The target is ribose-5-phosphate isomerase B.

Target sequence: MRIHIATDHAGLEFSTQLQHHLAAAGHDVVDHGPVEYDALDDYPSFCIRAAQAVVRDQEAGIEALGVVFGGSGNGEQIAANKVLGVRAALAWSIATAELAREHNDANVIAIGARQHTFDEAVTFIDRFIATPFSGEERHARRIAQLAAYETDGSLEPDPRAERGQPDVLDADDSSFDPEAG

Starting minibinder sequence: MSEEGIELMERMLERRTRGEELDPEDVARFRASVPPSLARALLLLFPIMDPASRRTLRSYIARLRAR

All structures here are predicted, and every change in binding is a computed estimate, not a measurement.

## Round 1: Leu45Lys

Leu45, in the binder's third helix, rests against the target's Ala140 and Arg141. With lysine there, the design ranks far lower, so the starting sequence remains the template. The variant cannot be placed reliably on the target. Probably a positive charge is unwelcome in a partly buried spot beside Arg141.

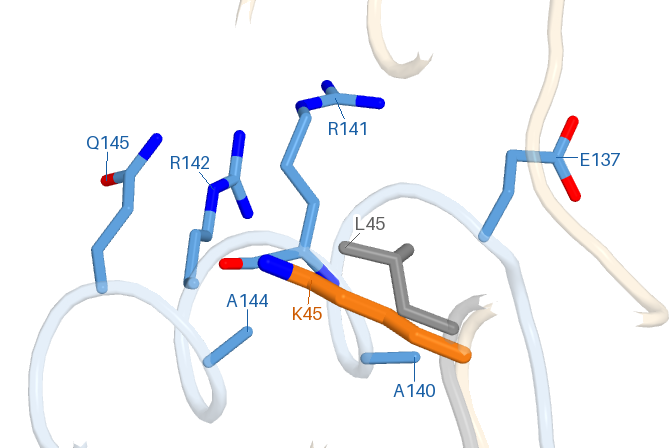
Leu45Lys overlaid on the earlier pose near target Ala140, Arg141 and Ala144, with the old side chain gray, the new one orange and target residues blue. Each close-up shows one of several predicted models, with close polar atoms joined by dashes; only those that persist from model to model count as bonds in the text.

## Round 2: Thr56Trp

Thr56, in the binder's fourth helix, touches only target Arg141. Tryptophan ranks higher and enters the template. It keeps Arg141, reaches target Ala144, Gln145, Ala148 and Glu156, and hydrogen-bonds to Glu156, as binder Ser59 now does too. The small alanines likely leave an open surface that the broad indole ring can cover.

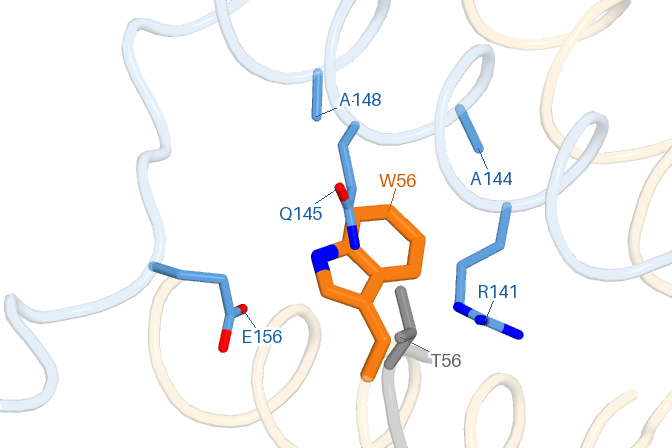
Thr56Trp with target Arg141, Ala144, Gln145, Ala148 and Glu156.

## Round 3: Ser53His

Histidine replaces the fourth helix's Ser53, which hydrogen-bonds to target Arg141. The result ranks far lower, and serine stays. No dependable binding arrangement emerges, so the cause is uncertain, but a ring may not fit where the small hydroxyl meets the arginine.

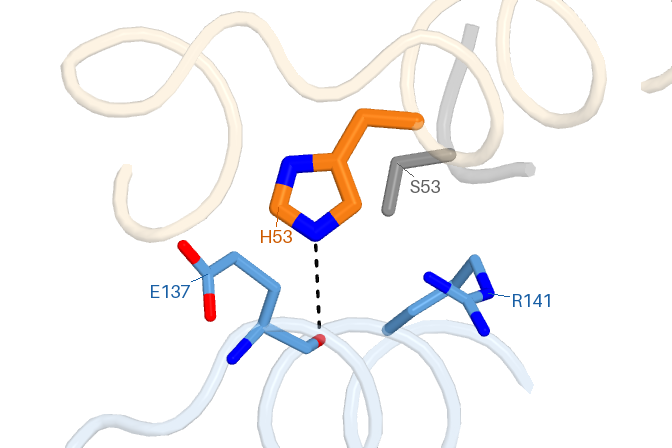
Ser53His with target Glu137 and Arg141.

## Round 4: Leu38Phe

Leu38, in the third helix, lies against target Ala147, Ala148 and Thr151. Phenylalanine ranks about the same and is not adopted. The ring meets the same residues. Elsewhere, binder Leu42 gains contact with target Ala144, while binder Trp56, Ser59 and Arg63 lose contacts with target Arg141, Glu156 and Leu155, respectively. The patch seems to accept the extra bulk without rewarding it.

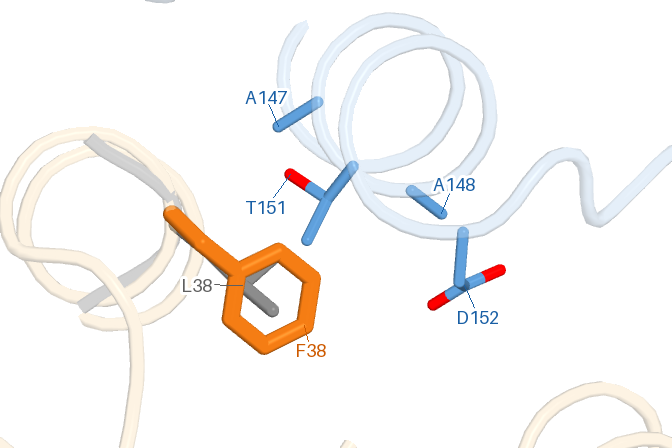
Leu38Phe with target Ala147, Ala148, Thr151 and Asp152.

## Round 5: Leu57Ile

Leu57 sits in the fourth helix and makes no consistent contact with the target. Swapping it for isoleucine leaves the ranking essentially unchanged, and the template keeps leucine. Isoleucine does not engage the target either, which probably explains why this conservative mutation matters so little.

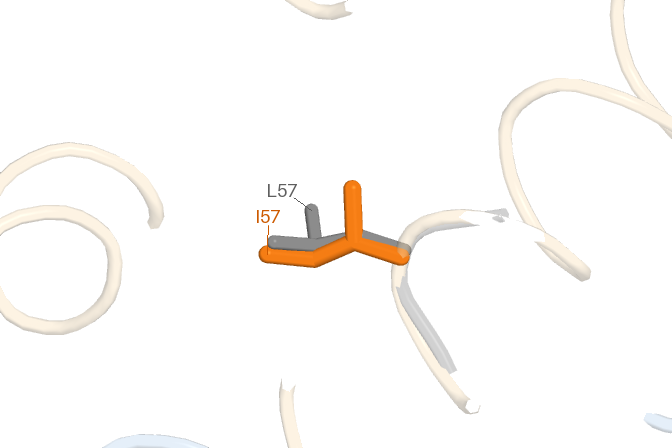
Leu57Ile, with no target residue near enough to show.

## Round 6: Arg40Leu

Arg40, in the third helix, leans on target Gln58 and hydrogen-bonds to its backbone. The leucine variant comes out roughly level with the template, which retains arginine. Leucine gives up the hydrogen bond but touches both Gln58 and neighboring Glu59, so the loss and gain may cancel.

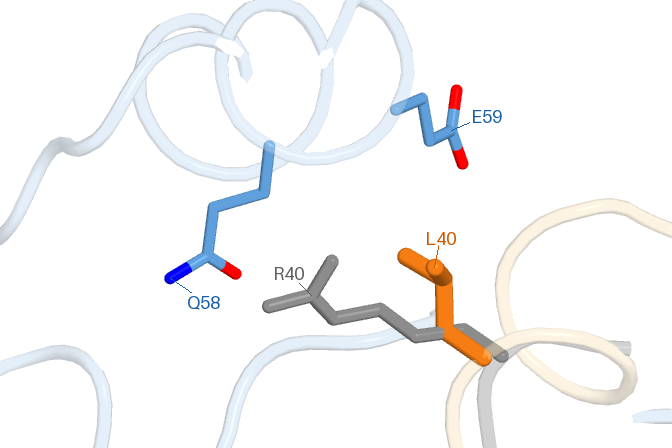
Arg40Leu with target Gln58 and Glu59.

## Round 7: Leu44Arg

Leu44, also in the third helix, contacts target Phe133. Arginine lifts the design higher in the ranking and joins Trp56 in the template. It still lies against Phe133 and adds a salt bridge to target Asp105. Its long carbon stem likely stands in for leucine, while the new charge pair appears to outweigh any repulsion from the target's nearby Arg87.

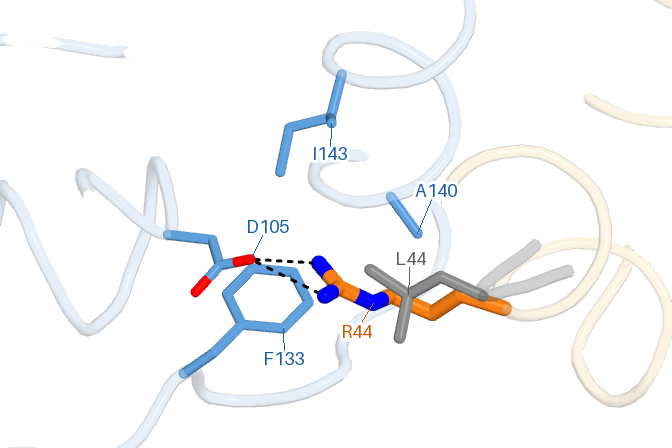
Leu44Arg with target Asp105, Phe133, Ala140 and Ile143.

## Round 8: Leu38Phe with Arg44 present

Phenylalanine again replaces binder Leu38, which still touches target Ala147, Ala148 and Thr151. On this template it ranks lower and is dropped. The ring holds the alanines but loses Thr151, and binder Ala41 loses a contact with target Ala144 that arrived with Arg44. Perhaps Arg44 seats the helix in a way that leaves less room, making a previously neutral mutation costly.

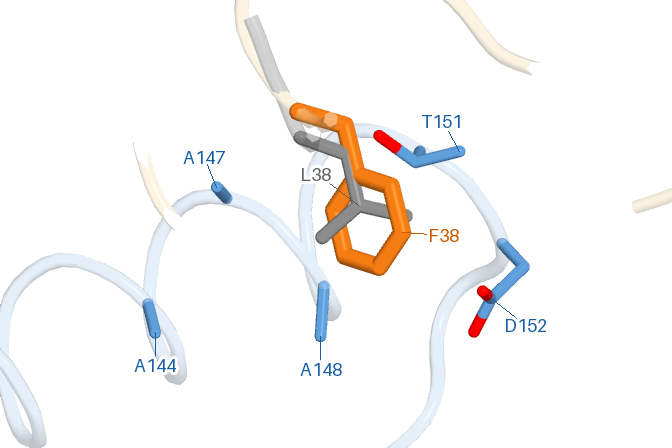
Leu38Phe with target Ala144, Ala147, Ala148 and Thr151.

## Round 9: Trp56Tyr

Binder Trp56 currently spans target Ala144, Gln145, Ala148 and Glu156. Tyrosine in its place ranks lower, so tryptophan remains. The smaller ring touches target Arg141, Gln145 and Glu156 but misses both alanines. This suggests that covering their methyl groups matters more than simply being aromatic.

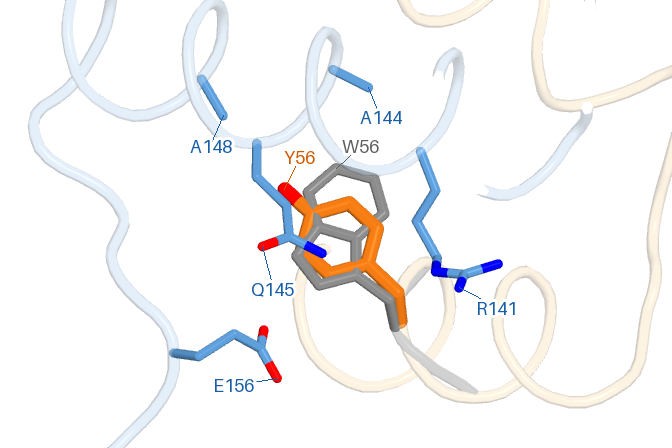
Trp56Tyr with target Arg141, Ala144, Gln145, Ala148 and Glu156.

## Round 10: Trp56Ala

The same tryptophan, lying across the target's Ala144 and Ala148, is now mutated to alanine. This design ranks far lower and is set aside. Ala56 only grazes target Arg141, Gln145 and Glu156, and binder Ser59 loses its hydrogen bond to Glu156. Together with threonine and tyrosine, this points to a position that needs a broad side chain to bury the surface opposite.

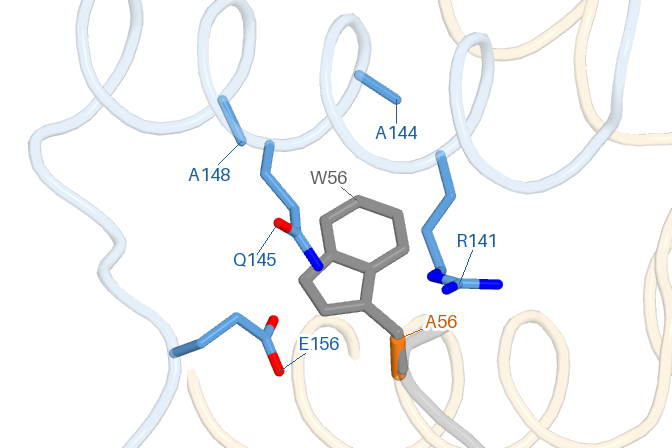
Trp56Ala with target Arg141, Ala144, Gln145, Ala148 and Glu156.

## Round 11: Tyr60Leu

Tyr60, a helical turn beyond Trp56, sits against target Ala148, Asp152 and Ser154 and hydrogen-bonds to Asp152. Leucine sends the ranking far lower, and tyrosine is kept. Leu60 merely brushes Ala148 and Ser154, and a new backbone hydrogen bond from binder Met1 to Asp152 does not compensate. Both ring and hydroxyl probably contribute, though this mutation cannot separate them.

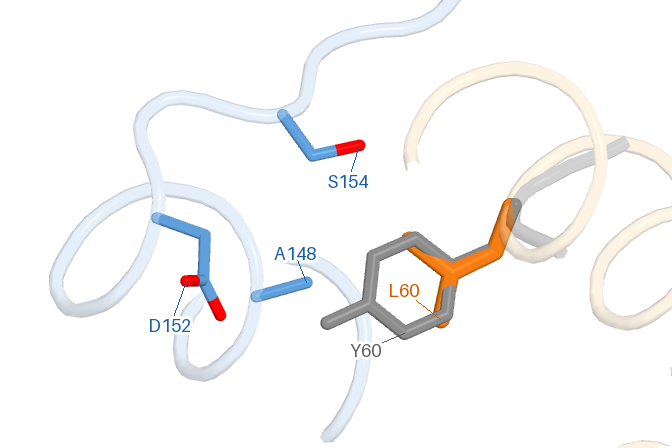
Tyr60Leu with target Ala148, Asp152 and Ser154.

## Round 12: Ala52Glu

Ala52, early in the fourth helix, touches target Arg141. The glutamate version ranks higher and becomes the template, carrying Arg44 and Trp56 with it. Glu52 preserves the contact and forms a salt bridge with Arg141. The gain likely comes from placing a complementary charge where the arginine is already within reach.

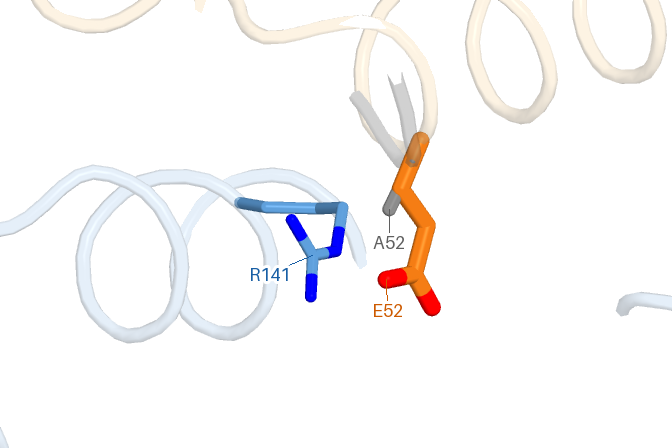
Ala52Glu with target Arg141.

## Round 13: Leu45Phe

Binder Leu45, still against target Ala140 and Arg141, is changed to phenylalanine. It ranks lower, leaving leucine in place. The ring keeps both partners and adds target Ala144, so the contacts alone do not explain the drop. Considering lysine too, the site may want a nonpolar side chain of about leucine's size and shape.

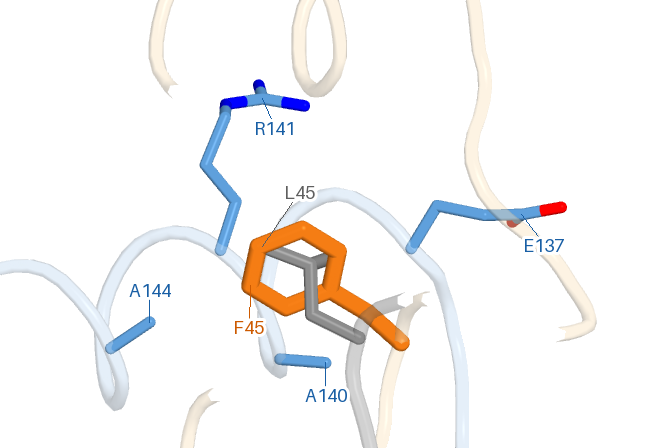
Leu45Phe with target Glu137, Ala140, Arg141 and Ala144.

## Round 14: Leu38Gly

Glycine takes the place of binder Leu38, opposite target Ala147, Ala148 and Thr151. The variant lands far lower and is not carried forward. Gly38 scarcely reaches Ala147 and Thr151, and binder Ala41 parts from target Ala144. Binder Ser37, Trp56 and Leu64 pick up target Leu84, Arg141 and Asp152, respectively, without making up the difference. Lost hydrophobic burial is a likely cause, and glycine may also loosen the helix.

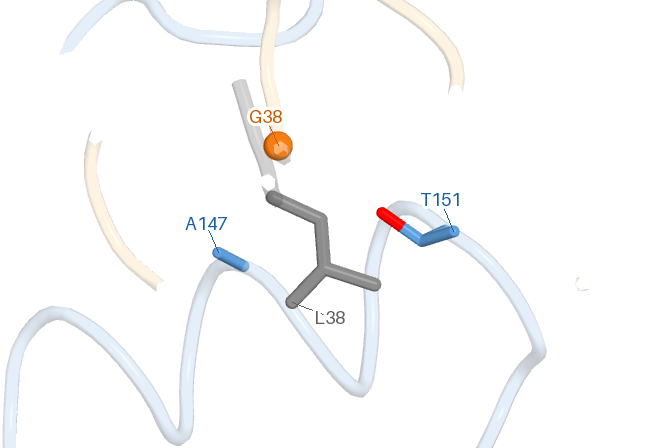
Leu38Gly near target Ala147 and Thr151, with the old binder overlaid on the new pose.

## Round 15: Leu42Met

Leu42, in the third helix, makes only glancing contact with target Ala144. Methionine makes no real difference to the ranking, and the template is unchanged. Its contact is just as faint, although binder Arg40 picks up a hydrogen bond to the backbone of target Gln58. The position looks too peripheral for a similar nonpolar residue to matter.

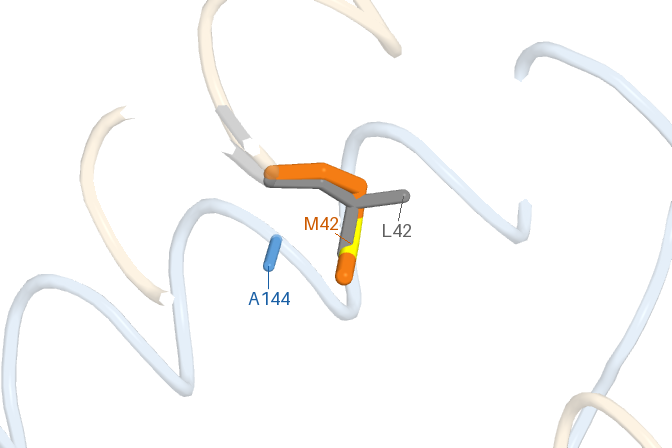
Leu42Met with target Ala144.

## Round 16: Arg54Ala

Arg54, in the fourth helix, has no lasting partner on the target. Trimming it to alanine yields about the same rank, so arginine stays. Alanine also remains clear of the target, suggesting that this side chain contributes little to predicted binding.

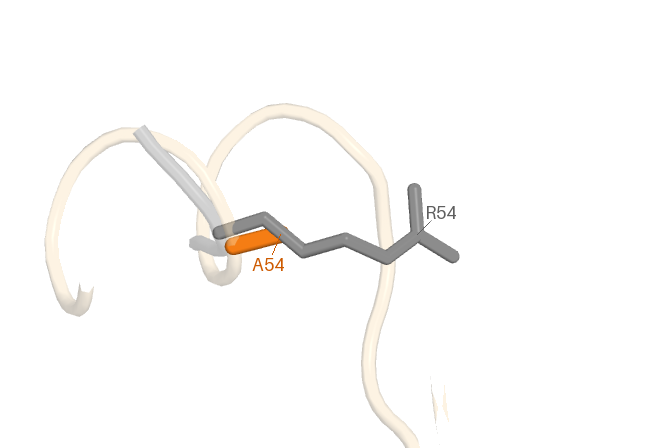
Arg54Ala, with no target residue close enough to draw.

## Round 17: Leu38Gln

Binder Leu38, on the target's Ala147, Ala148 and Thr151, is mutated to glutamine. The design ranks lower than the template, which keeps leucine. Gln38 retains only Thr151, while binder Leu45 gains target Ala144. A polar amide is probably a poor match for the alanine methyl groups. Alongside glycine and phenylalanine, this argues for a medium-sized hydrophobic residue.

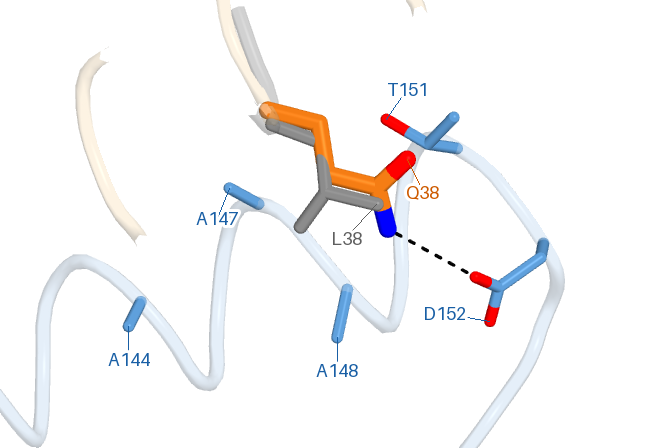
Leu38Gln with target Ala144, Ala147, Ala148 and Thr151.

## The final design

The best design combines Leu44Arg, Ala52Glu and Thr56Trp. It ranks far higher than the starting design, and its interface is predicted with confidence.

Final sequence: MSEEGIELMERMLERRTRGEELDPEDVARFRASVPPSLARALLRLFPIMDPESRRWLRSYIARLRAR

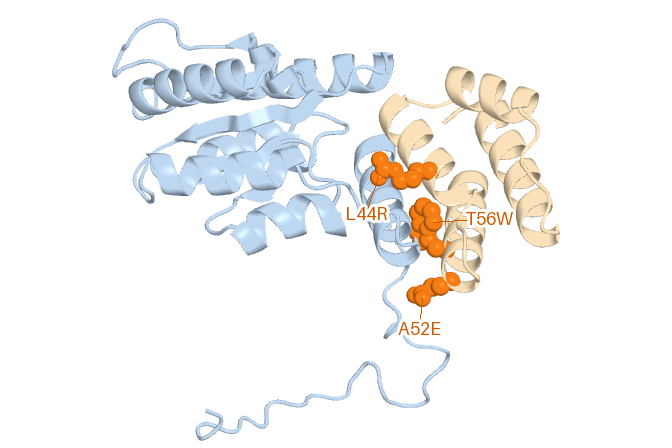
The final complex, with the target pale blue, the binder pale orange and the side chains from Leu44Arg, Ala52Glu and Thr56Trp as orange spheres.

## What this target wants from a binder

The predictions favor covering the alanine-rich face of the target's helix with well-fitted side chains. That means leucine at binder position 45 over Ala140, leucine at 38 over Ala147 and Ala148, and tryptophan at 56 across Ala144 and Ala148. Tyrosine at 60 extends the cover and hydrogen-bonds to target Asp152.

Around that patch, they favor matched polar partners. Binder Arg44 pairs with target Asp105 while resting on Phe133, and binder Glu52 and the small Ser53 engage target Arg141. Binder Asp50, Arg63 and Arg67 form modelled salt bridges with target Arg141, Glu156 and Asp152, respectively, though no mutation tests their value. The substitutions tried at binder positions 40, 42, 54 and 57 change little.

The predictions argue against shrinking binder residues 38, 56 or 60, putting glutamine at 38 or lysine at 45, and introducing rings at 38, 45 or 53. Extra bulk helps at 56, where there appears to be open surface to cover, but added contacts alone do not ensure a higher rank.